User: The target is a DUF4783 domain-containing protein from Cytophagia: MKNSKNIFFTLFVLCTLCGFMSGANSREAEIAEIIRGSIKTGNAHTLAGHFERHLELVIDAEQVDFRHVGEGQAELILKNFFKKYPPKDFKYGFQGMASKVRYCTATYQVANGSNFQVYILMRVTDKDYRINTLHFKKE

The starting nanobody is: QVQLVESGGGLVQAGGSLRLSCAASGITLRMYIMAWYRQDPGKQRALVARILSSTIIDYDDSVKGRFTISRDNAKNTVHLQMNSLKPEDTAVYYCNAFDYFNNTQYWGQGTQVTVSS

The two are predicted to dock like this:
């Protein structure tokens, strides 16, 4: 094991570099970590705190395909999804931006099964970041 | 096998309209970022319109208010409604499907749009 100073420095640098863009936006980084932590721990309630009032939710393995579902119903669907597919890990992949949106992919590792590829699109409004679109595609 | 087939191009006078269609097979449209690109001779393909979600669409500034991208999941088709056409809209238009999970793009053969003065 490397000494604790190296581990601490690495974690600090990773936290400051968790933004979606070069030049690190600390608000974007904080939201990204909250989303990662919520999904990684199966916390549908905390995750839903960042939903738009209505969102697009697709989970192909569960035949979930809503263009415009309310945040409360989406929370319930995801609570059941996390129970059925217990998360082991969640890792961000590709990140991009357009106009007033930020989007990314991620890998959702299931403790006892096939993984999911995840697409997250967030709308940016006056420094507020809300999940507009959330897709889970089974590998 | 993913296959994209464009149609609806042609010759039209300035101020006119065209509706481009892209028939997709081998994919489910909702799981892909669908887009239209254009290509001028000797240039790289440039984004015209892109569906990022069912409620968020990314348009090139030169076509905003004139072009509308849409998709029909039941028919597995994507459309580009092109209104108020200008001679500078003349190009080959390509349908594009981006599989962001596998970082892979699929292209159609293209359809020529020619706008005369």
């Amino acid at each position: 094991m490397k000494n604790s100073k190296n581990i601490f420095f690495t974690l600090f640098v990773l936290c400051t570099l968790c933004g979606f863009m070069s030049g690190a936006n600390s608000r974007e980084a904080e939201i990204a970590e909250i989303i990662r932590g919520s999904i990684k721990t199966g916390n549908a309630h905390t995750l839903a705190g960042h939903f738009e009032r209505h969102l697009e939710l697709v989970i192909d393995a569960e035949q979930v395909d809503f263009r415009h579902v309310g945040e409360g119903q989406a929370e319930l669907i995801l609570k059941n999804f996390f129970k059925k597919y217990p998360p082991k890990d969640f890792k961000y992949g590709f990140q991009g931006m357009a106009s007033k949106v930020r989007y990314c992919t991620a890998t959702y590792q299931v403790a006892n099964g096939s993984n999911f590829q995840v697409y997250i699109l967030m709308r940016v409004t006056d420094k507020d970041y809300r999940i507009n679109t959330l897709h889970f595609k089974k590998e | 096998q993913v296959q994209l087939v464009e149609s609806g191009g042609g010759l039209v006078q300035a101020g006119g309209s065209l509706r481009l269609s892209c028939a997709a097979s081998g994919i489910t449209l909702r799981m892909y970022i669908m887009a239209w690109y254009r290509q001028d001779p000797g240039k790289q393909r440039a984004l015209v319109a892109r569906i990022l979600s069912s409620t968020i669409i990314d348009y090139d500034d030169s076509v905003k208010g004139r072009f509308t991208i849409s998709r029909d999941n039941a028919k597995n088709t994507v459309h580009l409604q092109m209104n108020s056409l200008k001679p500078e809209d003349t190009a080959v238009y390509y349908c594009n499907a981006f599989d962001y999970f596998n970082n892979t793009q699929y292209w159609g053969q293209g359809t020529q749009v020619t706008v005369s003065s």

Where do they meet?

Reply: Mainly along the target's strands, where V101, Y103, Y119 and L121 offer a hydrophobic surface alongside polar E56, D65, N132 and T133. Numbering is sequential along each chain, including the nanobody. All structures and outcomes here are computed, not measured.

User: Should I56W with D99E be considered a gain-of-binding mutant?

Reply: No, predicted binding is about the same. In CDR2, I56 lies against target V101, L121, R123 and N132. The bulkier tryptophan keeps V101 and R123 but trades the others for target K100. Binder position 99, in CDR3, makes no lasting contact either way. The starting design remains the template.

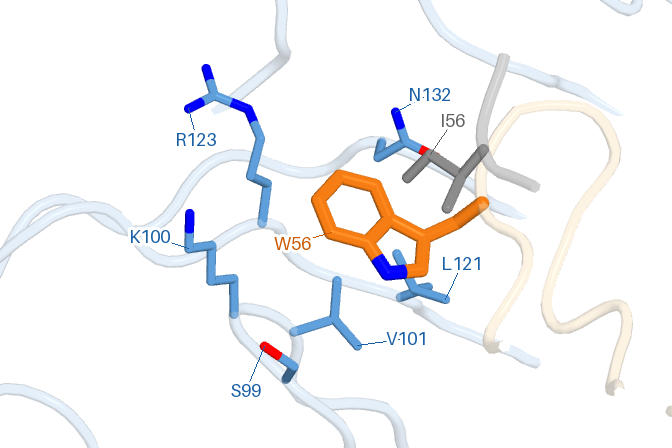
I56W, with the old side chain gray, the new one orange, and target residues including K100, V101 and R123 blue. The close-ups each come from a single predicted structure, whose polar contacts are dashed; the text goes by what most predictions agree on, which may be fewer bonds.

User: Would R50N with S53Y help or hurt the interaction?

Reply: Hurt, and badly, in the prediction. In CDR2, R50 only grazes target A98 and Y103, while S53 hydrogen-bonds to target N132 and T133. The mutant cannot be placed reliably. Tyrosine may be too large for the serine's niche, but either replacement could be responsible.

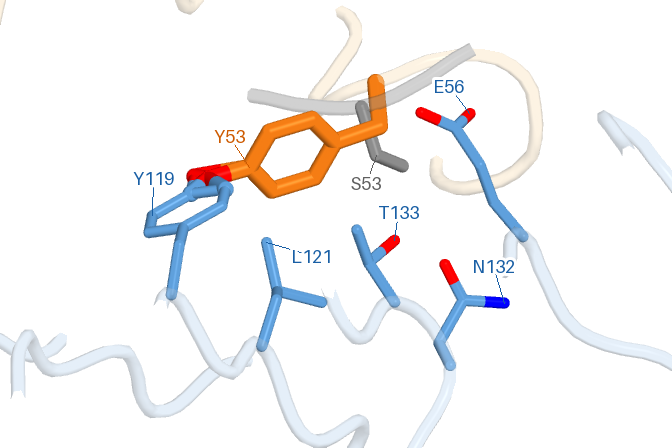
S53Y near target E56, N132 and T133.

User: What's the binding outcome of D99Q with F101I?

Reply: No meaningful shift is predicted, so neither is kept. The CDR3 residue F101 rests on target Q117, V118, Y119 and K137. Isoleucine retains only Q117, though binder I33 now meets target Y119, perhaps compensating. Binder position 99 still has no stable partner.

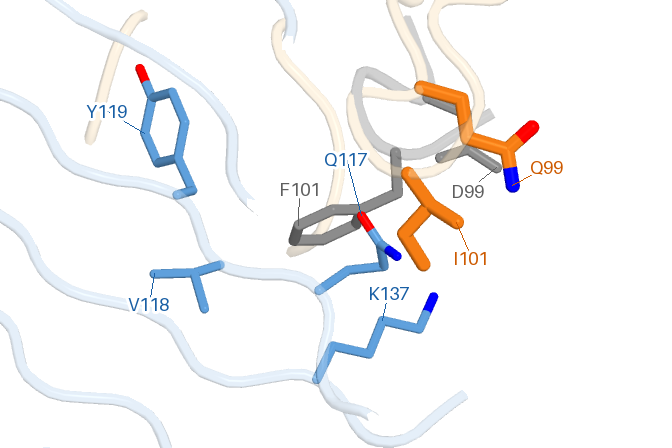
F101I and D99Q, with target Q117, V118, Y119 and K137.

User: Predict the consequence of D58N for target engagement.

Reply: Probably no change. Aspartate and asparagine both sit against target A98, suggesting that this CDR2 contact does not need a charge. Binder I33 picks up target Y119 and binder L52 picks up target L121, without evident benefit. The template stays.

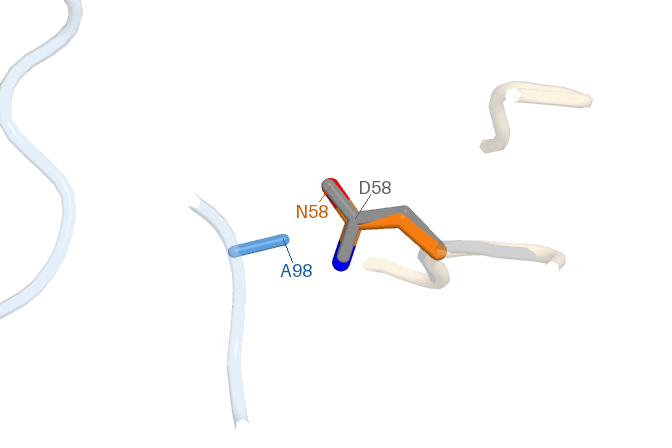
D58N beside target A98, with the old binder overlaid on the new pose.

User: Briefly: S53D and binding?

Reply: It is predicted to impair it severely. No trustworthy pose emerges, and here the serine's replacement is the only change. Aspartate may fit poorly against target N132 and T133, and its charge may repel nearby target E56.

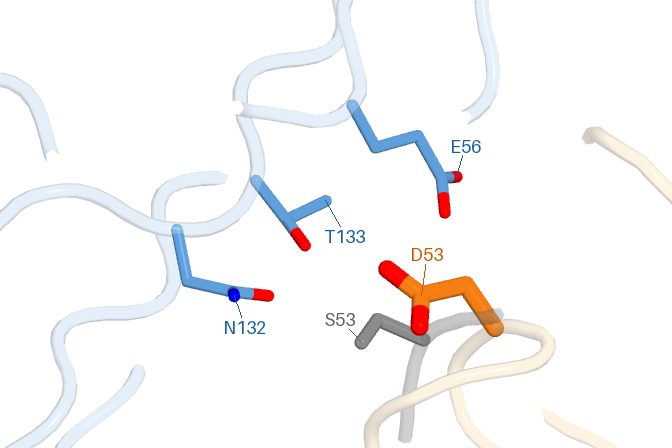
S53D overlaid on the template's pose, near target E56, N132 and T133.

User: Does S53T with F101L count as a gain-of-binding mutant?

Reply: No, a large loss is predicted, with no dependable pose to inspect. Threonine retains a hydroxyl, but its extra methyl could crowd target N132 and T133. The earlier tolerance of isoleucine at binder position 101 points suspicion toward S53T, although this pair cannot settle it.

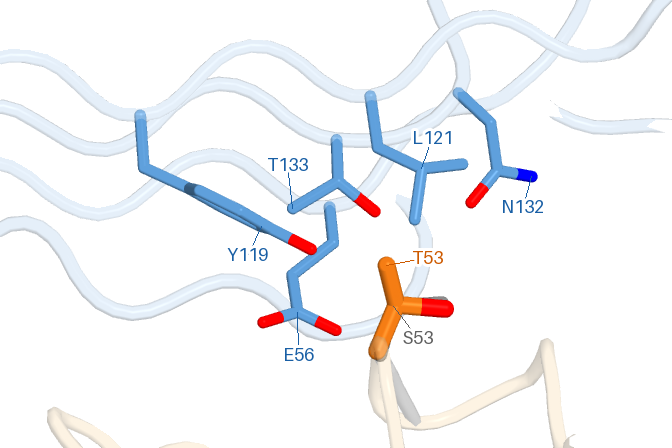
S53T overlaid on the template's pose, near target L121, N132 and T133.

User: Would Y100R help or hurt?

Reply: Help, by a large predicted margin, making this the new template. In CDR3, Y100 contacts target T105 and Y119, whereas arginine keeps only Y119. The nanobody repositions: its L52 reaches target V101, and its S54 loses hydrogen bonds to target E56. A positive charge may suit the neighborhood of that acidic residue, but the contacts do not clearly explain the gain.

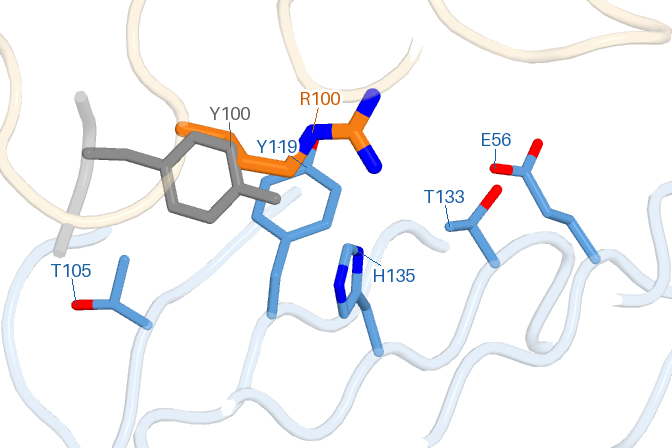
Y100R among target E56, T105, Y119 and H135.

User: What's the binding outcome of L52F with N103M?

Reply: A predicted improvement, and both join the template. Where binder L52 touches just target V101, phenylalanine spreads across A98, V101, Y103 and L121. In CDR3, N103 has no regular partner, but methionine reaches target F94. Binder T55 also gains a backbone hydrogen bond with target R123. Both replacements plausibly bury more hydrophobic surface, so neither gets sole credit.

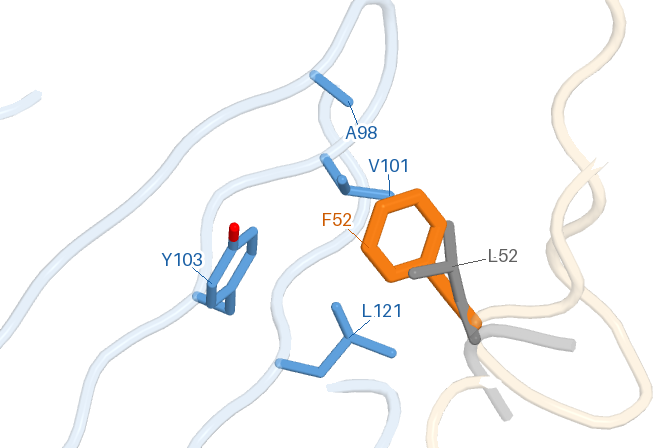
L52F against target A98, V101, Y103 and L121.

User: Predict what F101A does to target engagement.

Reply: Probably much weaker engagement. The template's ring spans target Q117, V118, Y119, H135 and K137, while alanine merely brushes F94, T105 and Q117. The pose moves, and a salt bridge that the template now makes between binder R100 and target E56 disappears. A methyl group seems too small to fill this patch.

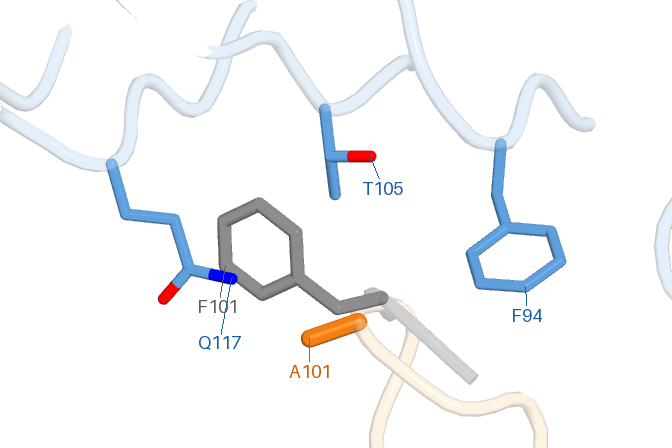
F101A near target F94, T105 and Q117, with the old binder overlaid on the new pose.

User: Briefly: F101L alone and binding?

Reply: No real effect is expected. Leucine reaches the same target residues as phenylalanine, so a sizeable aliphatic side chain appears sufficient in this setting. The template keeps F101.

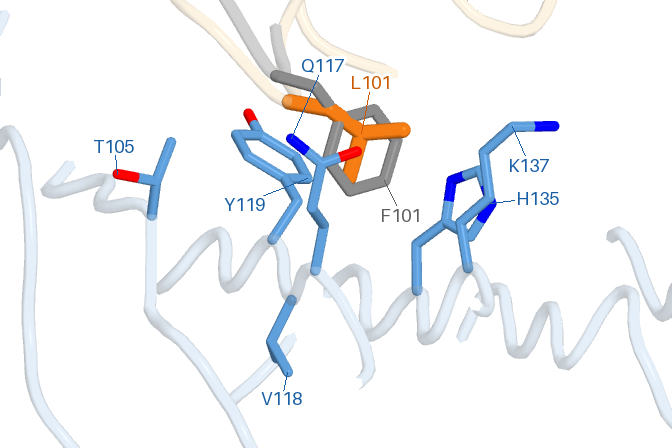
F101L against target Q117, V118, Y119, H135 and K137.

User: Should L29V with M31F be considered a gain-of-binding mutant?

Reply: Yes, it gains predicted binding, and both CDR1 replacements carry forward. M31 leans on target V58, and phenylalanine adds target H135. Binder position 29 has no persistent contact before or after. Elsewhere, binder F98 meets target Y103, while binder R100 loses its salt bridge. The broader aromatic contact is a plausible cause, though it is not tested separately.

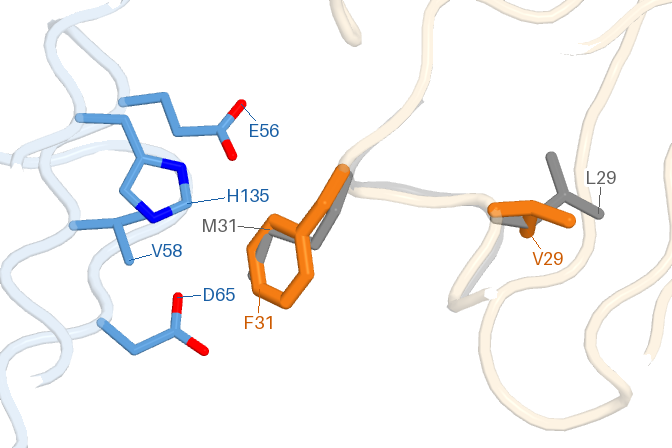
M31F and L29V, with target E56, V58, D65 and H135.

User: On this template, would F101L help or hurt?

Reply: Hurt, according to the prediction. Leucine now only skims target T105, Q117, V118, Y119 and K137, and misses H135. The pose changes, separating binder F31 from target V58 and binder F98 from target Y103. With the altered CDR1, the fit apparently depends more on the full ring, so a tolerated replacement need not stay tolerated.

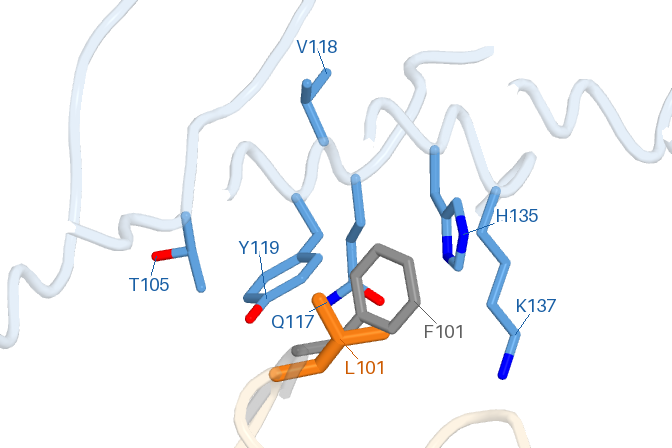
F101L in the F31 template, near target Q117, Y119, H135 and K137.

User: What's the binding outcome of I57T?

Reply: No meaningful shift in modelled binding, so I57 stays. This CDR2 isoleucine has no consistent contact, while threonine brings a backbone hydrogen bond with target K100. Binder F98 loses target Y103, which may offset it.

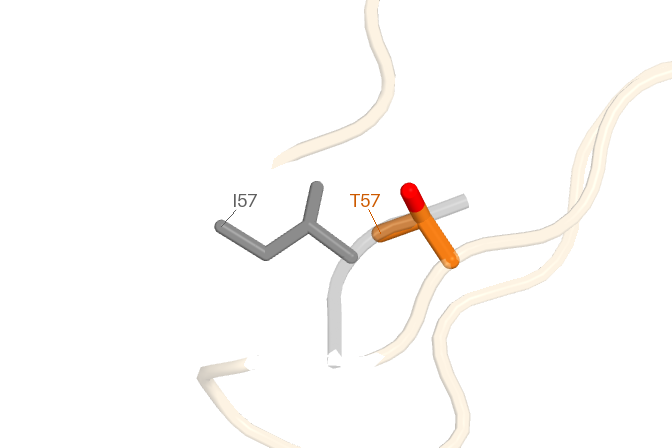
I57T, with no target residue close enough to draw.

User: Predict the consequence of I33E with D58H.

Reply: Probably far weaker engagement. In CDR1, I33 lightly touches target Y119, and glutamate hydrogen-bonds to it. Histidine loses binder D58's faint contact with target A98. The nanobody shifts, pulling its F98 off target Y103 and its F101 off target H135. Burying a charge beside aromatic residues may cost more than the hydrogen bond returns, but D58H could contribute too.

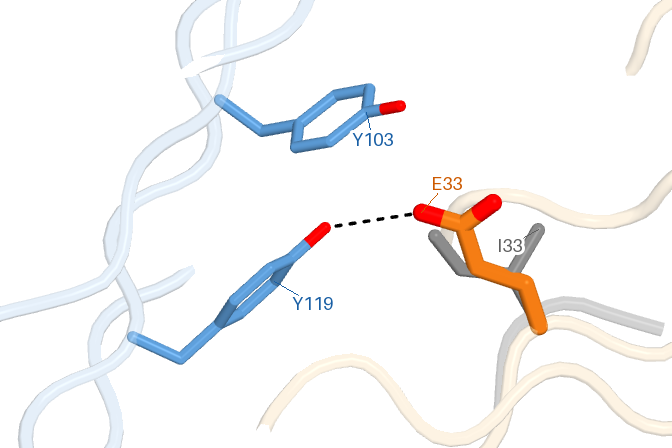
I33E beside target Y103 and Y119.

User: Briefly: F52T with S53N and binding?

Reply: The pair greatly impairs predicted binding. Threonine gives up the ring's broad hydrophobic contact, only grazing target Y119 and L121. Asparagine hydrogen-bonds to target T133 as well as the serine's partner N132, yet the pose moves and binder T55 loses its backbone bond with target R123. Lost packing and crowding at binder position 53 may both matter.

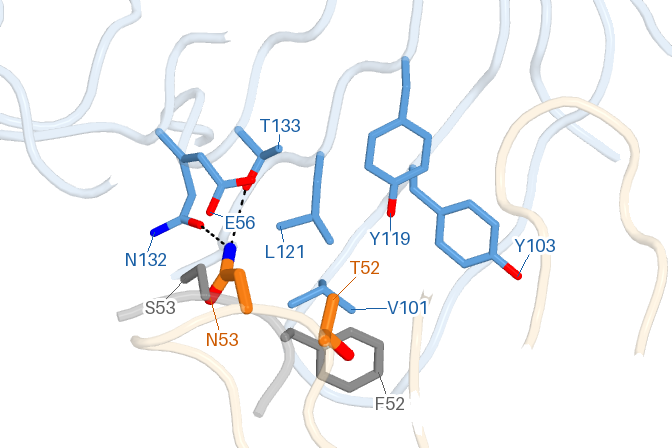
F52T and S53N near target V101, Y103, L121, N132 and T133.

User: Which design comes out best?

Reply: The one carrying L29V, M31F, L52F, Y100R and N103M. It has a confidently modelled interface and is predicted to bind far better than the start: QVQLVESGGGLVQAGGSLRLSCAASGITVRFYIMAWYRQDPGKQRALVARIFSSTIIDYDDSVKGRFTISRDNAKNTVHLQMNSLKPEDTAVYYCNAFDRFNMTQYWGQGTQVTVSS

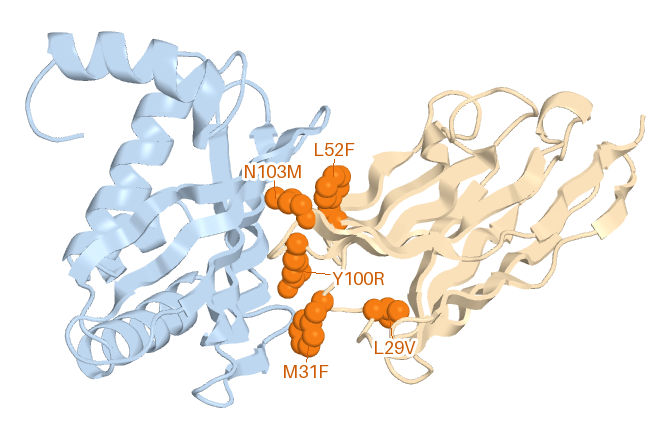
The final complex, with the target pale blue, the binder pale orange and the changed side chains as orange spheres.

User: What does this target want from a binder?

Reply: The predictions favor broad hydrophobic coverage of its strands. Binder F31 covers target V58 and H135, binder F52 and I56 share target V101 and L121, and binder F101 spans the patch around target Y119. Binder F98 and M103 add target Y103 and F94, respectively.

Among the binder's polar residues, they favor arginine at 100, which ends up against target Y119 and hydrogen-bonded to target H135, and a small serine at 53. Binder S53 and T55 bond to target N132, while binder R30 pairs with target E56 and D65.

They argue against enlarging or charging binder position 53, against shrinking 101, and, less certainly, against a small polar residue at 52 or an acid at 33. An extra hydrogen bond appears to offer little when hydrophobic packing is lost with it.